# Shaping a minibinder against a Lachnospiraceae Hint domain protein

The starting design is a 69-residue, three-helix minibinder against a Hint domain-containing protein from Lachnospiraceae. All structures and outcomes here are computed predictions, not experimental measurements.

Target sequence: MIHEDTMIMMADGSMKKISEIRIGDYVMTEMGYIKVSNIYSGQENSLVKIISASGLNITLTTEHIIKLADGWRRVSEAEIGNKLCIFGNSNGDRIGDIQSVAGDAKVYNLEFQETCDGIYANNYIVGDIKRERNRFESGLDGEKTNFDLYMEKIKTDTDEILSELKAKINGDS

Starting design: DRAQVERLIQLQKNLIVDARENPGGYIEQVKMYAPLLSMTKVLMPDMSRDQLIEIVENLKEIMSILESQ

In silico complex, binder last:
Amino acid sequence: MIHEDTMIMMADGSMKKISEIRIGDYVMTEMGYIKVSNIYSGQENSLVKIISASGLNITLTTEHIIKLADGWRRVSEAEIGNKLCIFGNSNGDRIGDIQSVAGDAKVYNLEFQETCDGIYANNYIVGDIKRERNRFESGLDGEKTNFDLYMEKIKTDTDEILSELKAKINGDS
Amino acid sequence: DRAQVERLIQLQKNLIVDARENPGGYIEQVKMYAPLLSMTKVLMPDMSRDQLIEIVENLKEIMSILESQ
């Protein structure tokens, strides 16, 4: 579950508070954009704030899943010094501090019909409700063997988008 | 939205500079590139002809650098 003030990257790259997201909105993921199919809300009196070395923070429940450079982790399993995947920081960032946050707050989680490859929340990469469930069941982390497949998809998508851009430049639709 | 197209172009330029200067950051640079590619598709209807041309050159440059790793 994610704190109510957290900013989510939408499909067009704009940021929207998670409390303002509606079913049918499109959010950005690591593998393209996907449509929100459901929204879960709750109330929490104990949360964790992760603070990056560059000063970027996110507040979420201990059970939520975040992406580190070496794979997906529960917030409860994250440690100071862990290397983060942060949007807008291609050198990466590291966890500088982890704080307990007391007091009542609204929290949200998102659901998609499609497989979610990670959403961007305060520029952190985080899981949705299904990844939280699947991470427990599968025990999967680490990305090295899948990176070659990811890069091949990126090459293919680049060629397709270049073709579309060139067609638009030439007046084709 | 035109402001988002200008932001996208700036993010592409920043990635070009980073990819040239930091070849050891290859994996993170590919992961940074992927959402910029998706934003390009979403924002394409809002692009001027000059922006379309610039974005074509930016995407070619990014892929040229990343493929050379």

The binder's helices 2 and 3 lie along the target's helical stretch from Phe147 to Ile169. Helix 2 also covers target Met28, Phe87 and Tyr120, while helix 1 reaches target Gly13, Ser14, Phe87 and Ser90. Each candidate makes replacements in the best design so far and is compared with it.

## Candidate 1

Q: What do Y33F in helix 2 and L52M in helix 3 achieve?

A: The candidate is superior by the score, and both replacements carry forward. Binder Phe33 stays against target Ile154 but, lacking a hydroxyl, gives up the hydrogen bond to Thr158. Flexible Met52 adds target Leu165 to the Lys168 and Ile169 contacts leucine made. Nonpolar packing may suit this helix, though neither replacement is tested alone.

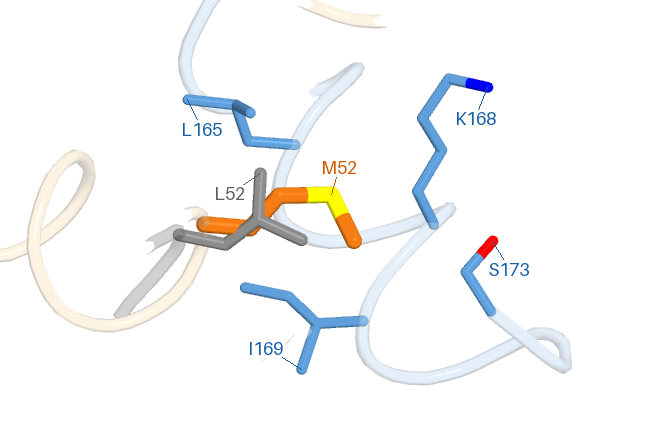
L52M beside target Leu165, Lys168 and Ile169, with the old side chain gray, the new one orange and target residues blue. These views use one predicted model apiece and draw its polar contacts as dashes; some don't hold up in repeat predictions, and the text doesn't count them.

## Candidate 2

Q: How do E28K and A34D, both in helix 2, fare?

A: By the score, this pair is inferior. Where alanine made little contact, binder Asp34 hydrogen-bonds to target Tyr150 and pairs with Lys153, but also approaches Asp157. Binder Lys28 leaves target Ser90 and sits near Lys83. The two like-charge encounters may outweigh the new bonds.

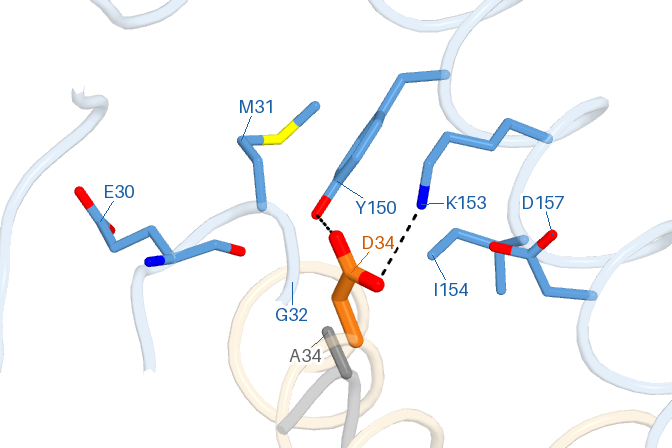
A34D with target Tyr150, Lys153, Ile154 and Asp157.

## Candidate 3

Q: What follows from K31F, L37M and S38L in helix 2, with M52Y in helix 3?

A: The result is far inferior by the score, with no reliable placement of the binder. The original residues touched target Tyr150, Ile154, Met28 and Leu165, among others. Bulkier side chains could crowd the interface, but there are no new contacts to interpret.

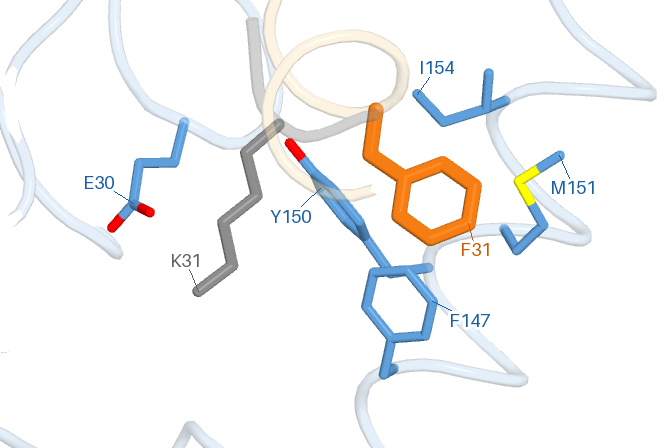
K31F, overlaid on the earlier design's pose, with target Glu30, Phe147 and Tyr150.

## Candidate 4

Q: What happens with R7E, E28A, V42R and R49K, spread over all three helices?

A: The score rates them inferior. Binder Glu7 loses arginine's hydrogen bond to target Gly13, and Ala28 loses Ser90. Binder Arg42 bonds to the backbone of target Asp12 and Gly13 but abandons valine's packing on Ala11 and Tyr33. Lys49 preserves the contacts with target Ile169, so the other three seem likelier causes.

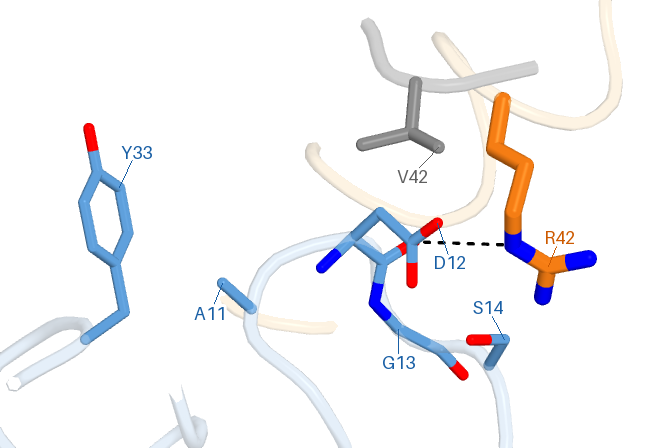
V42R with target Ala11, Asp12, Gly13, Ser14 and Tyr33.

## Candidate 5

Q: How does the loop replacement N22Q do alongside E28L, R49A and E67R?

A: The candidate is about level by the score and is not kept. Binder Gln22 loses hydrogen bonds to target Ser90 and Asn91, Ala49 releases Ile169, and Arg67 forfeits the salt bridge to Lys155. Binder Leu28 keeps target Ser90 and adds Cys85. Either the lost bonds matter little or the new packing offsets them.

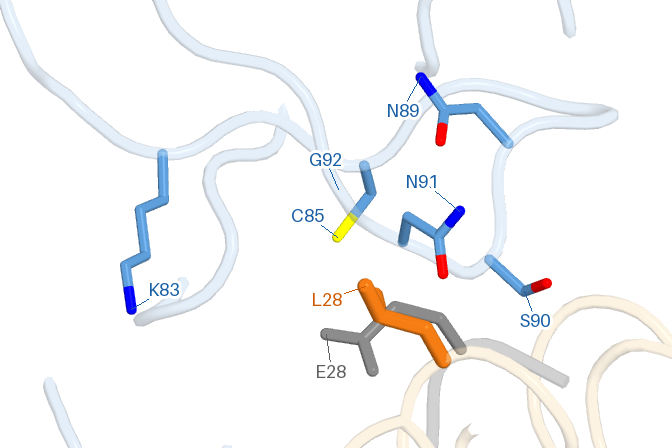
E28L with target Lys83, Cys85 and Ser90.

## Candidate 6

Q: What comes of G25N in the loop, with I27E, M32Y and P35V in helix 2?

A: This set proves superior by the score, and all four carry forward. Glycine only grazed target Ser90, whereas binder Asn25 uses its amide to hydrogen-bond with Ser90 and Asn91. Binder Val35 extends proline's contact with target Met28 to Phe87 and Tyr120, and restores a backbone NH to the helix. Glu27 stays on target Phe147, and Tyr32 on Phe87 and Gly88. Positions 25 and 35 are plausible contributors, but neither is isolated.

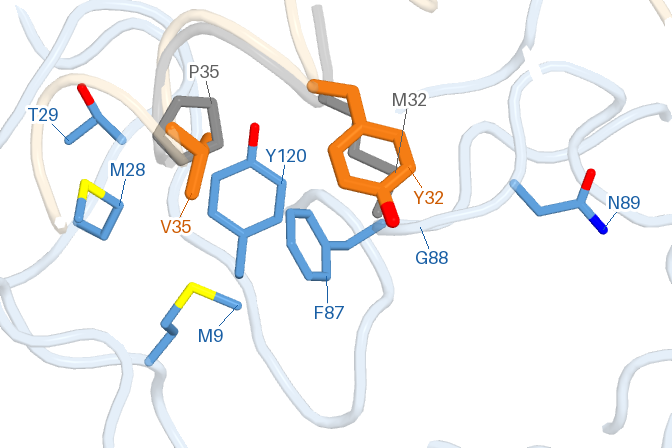
P35V and M32Y with target Met28, Phe87, Gly88 and Tyr120.

## Candidate 7

Q: What is the effect of two aromatic replacements, R7W and M52F?

A: They are inferior by the score. Binder Trp7 merely brushes target Gly13, as arginine did. Binder Phe52 trades target Ile169 for Glu164, and Leu37 loses Thr158. A rigid ring at 52 may shift how the helices meet.

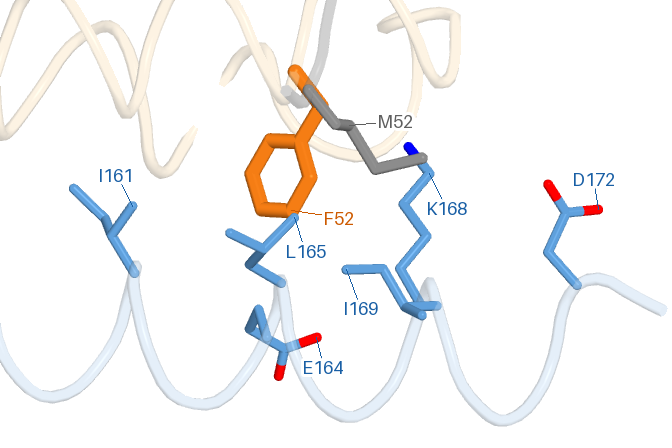
M52F with target Glu164, Leu165, Lys168 and Ile169.

## Candidate 8

Q: Where do N22Q, L43P, R49Y and K60R leave the design?

A: They leave it far inferior by the score. Binder Pro43 loses target Asp12, and Arg60 loses Leu162. Gln22 drops the hydrogen bond to target Asn91, and Tyr49 touches Ile169 without bonding to its backbone. Candidate 5 tolerated similar losses at 22 and 49, so proline distorting helix 2 is a reasonable suspect.

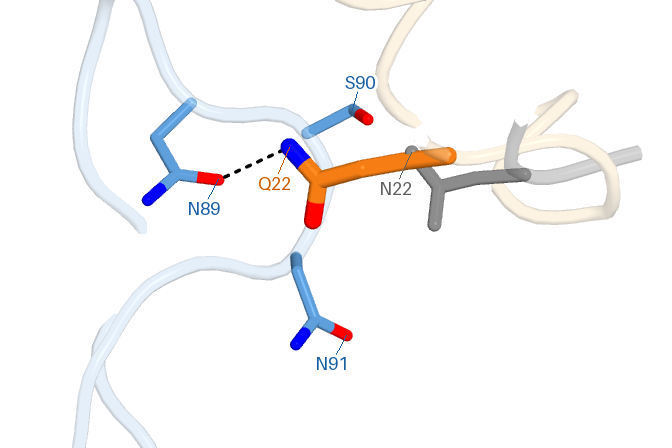
N22Q with target Asn89, Ser90 and Asn91.

## Candidate 9

Q: How do the shorter side chains of E28D and L59A perform?

A: The pair comes out inferior by the score. Binder Asp28 still touches target Ser90, and Ala59 still touches Leu162, though alanine offers less nonpolar surface. Binder Asp18 and Gln29 both lose contacts with target Ser90, suggesting a looser hold on that loop.

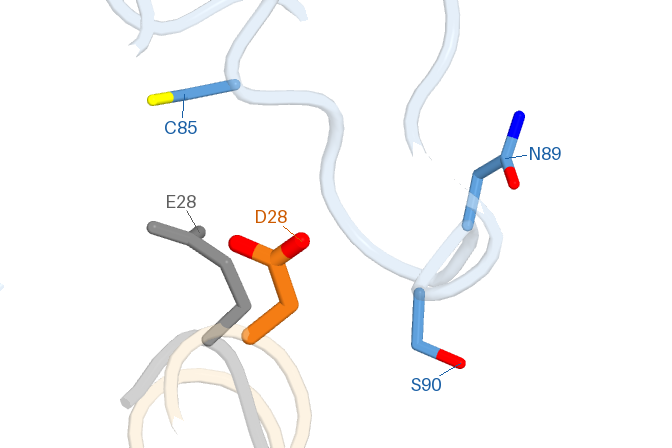
E28D with target Cys85, Asn89 and Ser90.

## Candidate 10

Q: What do L37P in helix 2 and E67F in helix 3 bring?

A: By the score, the candidate is far inferior. Binder Leu37 covered target Ile154, Thr158 and Ile161, while proline reaches only Asp157 and probably disrupts its own helix. Binder Phe67 exchanges a salt bridge for packing on target Met151, Ile154 and Lys155, which does not rescue the design.

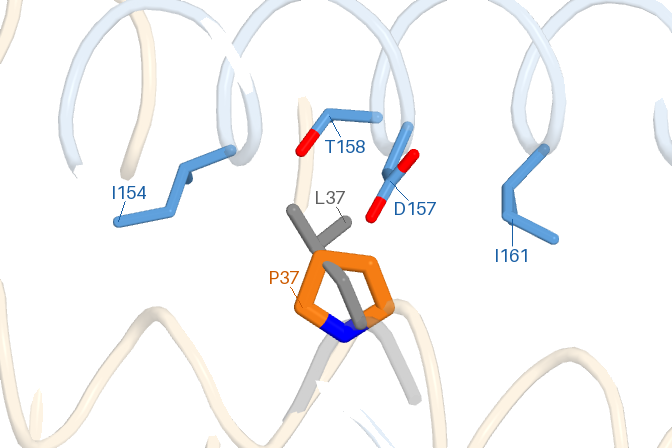
L37P with target Ile154, Asp157, Thr158 and Ile161.

## Candidate 11

Q: What results from Y26H in helix 2 and M52L in helix 3?

A: The score is essentially unchanged, and neither is kept. Binder His26 retains a ring against target Phe147. Binder Leu52 gives up target Leu165 but holds Lys168 and Ile169, hinting that methionine's extra contact is dispensable.

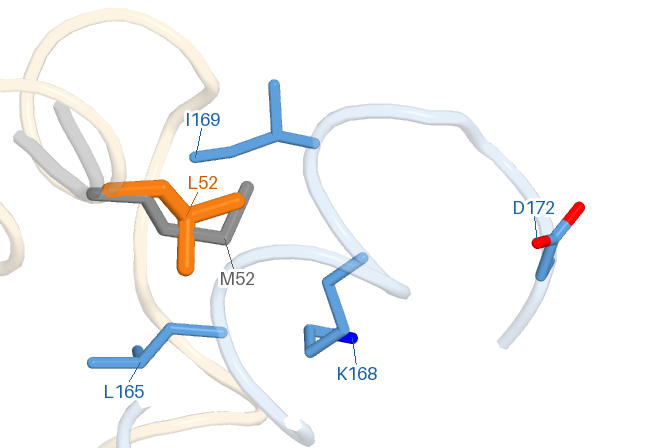
M52L with target Leu165, Lys168 and Ile169.

## Candidate 12

Q: How does K31P in helix 2 combine with M52F?

A: The combination is far inferior by the score. Binder Pro31 touches target Tyr150 but loses lysine's salt bridge to Glu30. Binder Phe52 again exchanges target Ile169 for Glu164. The drop exceeds that of candidate 7, consistent with an added cost from proline in the helix.

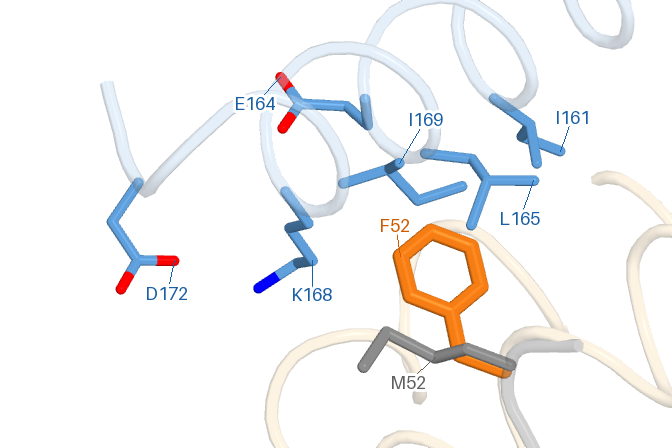
M52F with target Ile161, Glu164, Leu165, Lys168 and Ile169.

## Candidate 13

Q: What happens when N25T and E27Y join L59E and M63K in helix 3?

A: The score marks this candidate far inferior, and its position on the target is uncertain. Binder Leu59 and Met63 had packed against target Leu162, Lys155 and Thr158, so charges here may be costly to bury. Threonine could also upset Asn25's hydrogen bonds to the target loop. Neither explanation can be checked without a dependable pose.

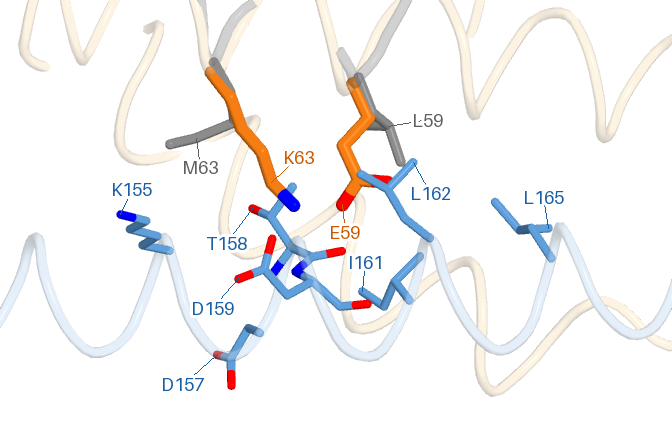
M63K and L59E, overlaid on the earlier design's pose, with target Lys155, Thr158 and Leu162.

## Candidate 14

Q: How do K31E, F33Y and L37I in helix 2 fare with E67R?

A: Together they are inferior by the score. Binder Glu31 pairs with target Lys67 but now faces the like charge of Glu30. Binder Tyr33 regains its bond to target Thr158, while Arg67 loses Lys155. Binder Ile37, branched nearer the backbone than leucine, loses target Ile154 and Ile161, which may be part of the cost.

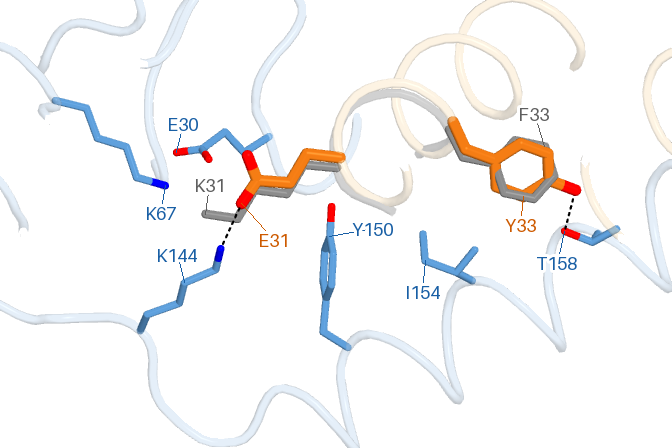
K31E and F33Y with target Glu30, Lys67, Ile154 and Thr158.

## Candidate 15

Q: What does R7S in helix 1 do together with E28D?

A: It yields a design inferior by the score. Binder Ser7 loses only a faint contact with target Gly13. Binder Asp28 remains on target Ser90, but Asp18 and Gln29 lose contacts there just as in candidate 9, casting suspicion on the shared E28D.

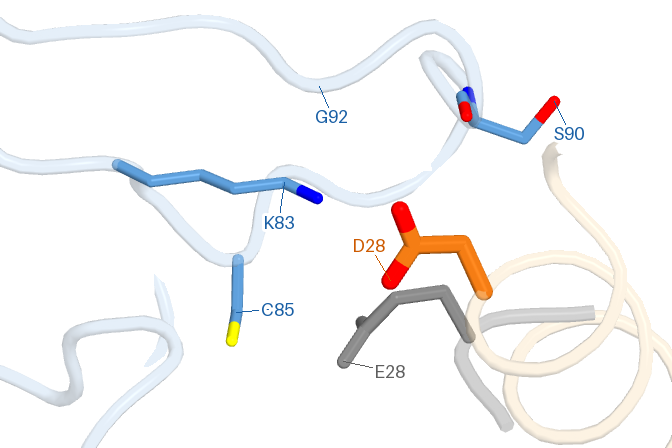
E28D with target Lys83, Cys85 and Ser90.

## Candidate 16

Q: And what of D18S in helix 1 with E28D?

A: Inferior by the score is the verdict. Binder Ser18 keeps one hydrogen bond to target Ser90 but loses aspartate's packing and bond to the backbone. Asp28 has no lasting target contact, and Asn25 loses bonds to target Ser90 and Asn91. The shorter side chains appear to thin this polar network.

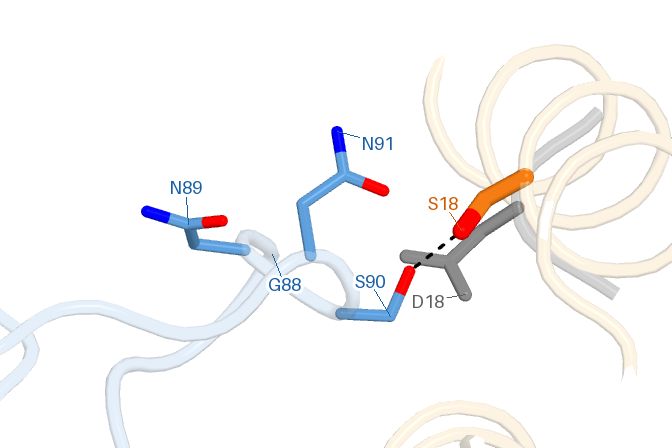
D18S with target Asn89, Ser90 and Asn91.

## The resulting design

Candidate 6 is the best overall, carrying G25N, I27E, M32Y, Y33F, P35V and L52M. It is far superior to the start by the score, and its interface is predicted with confidence.

Final sequence: DRAQVERLIQLQKNLIVDARENPGNYEEQVKYFAVLLSMTKVLMPDMSRDQMIEIVENLKEIMSILESQ

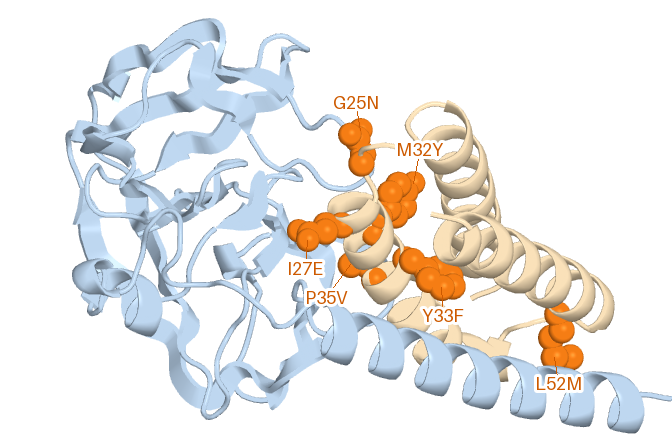
The whole final complex, with the target pale blue, the binder pale orange and side chains that differ from the start as orange spheres.

## What this target wants

The predictions favor nonpolar side chains along the target's helical stretch: binder Val30, Phe33, Leu37, Met44, Val56, Leu59 and Met63, with methionine or leucine at 52. On the neighboring surface, they favor Val35 against target Met28, Phe87 and Tyr120, and Val42 against target Ala11 and Tyr33.

At target Ser90 and Asn91, they favor hydrogen-bonding partners, notably binder Asp18 and Asn25, with glutamate or perhaps leucine at 28. Binder Lys31 supplies a positive charge for target Glu30, while the polar contacts from binder positions 22, 49 and 67 look less essential.

The predictions disfavor proline in helix 2, aromatic rings at 52, aspartate at 28 and, more tentatively, charges at 59 and 63. Every candidate combines replacements, so these preferences for individual positions remain inferences.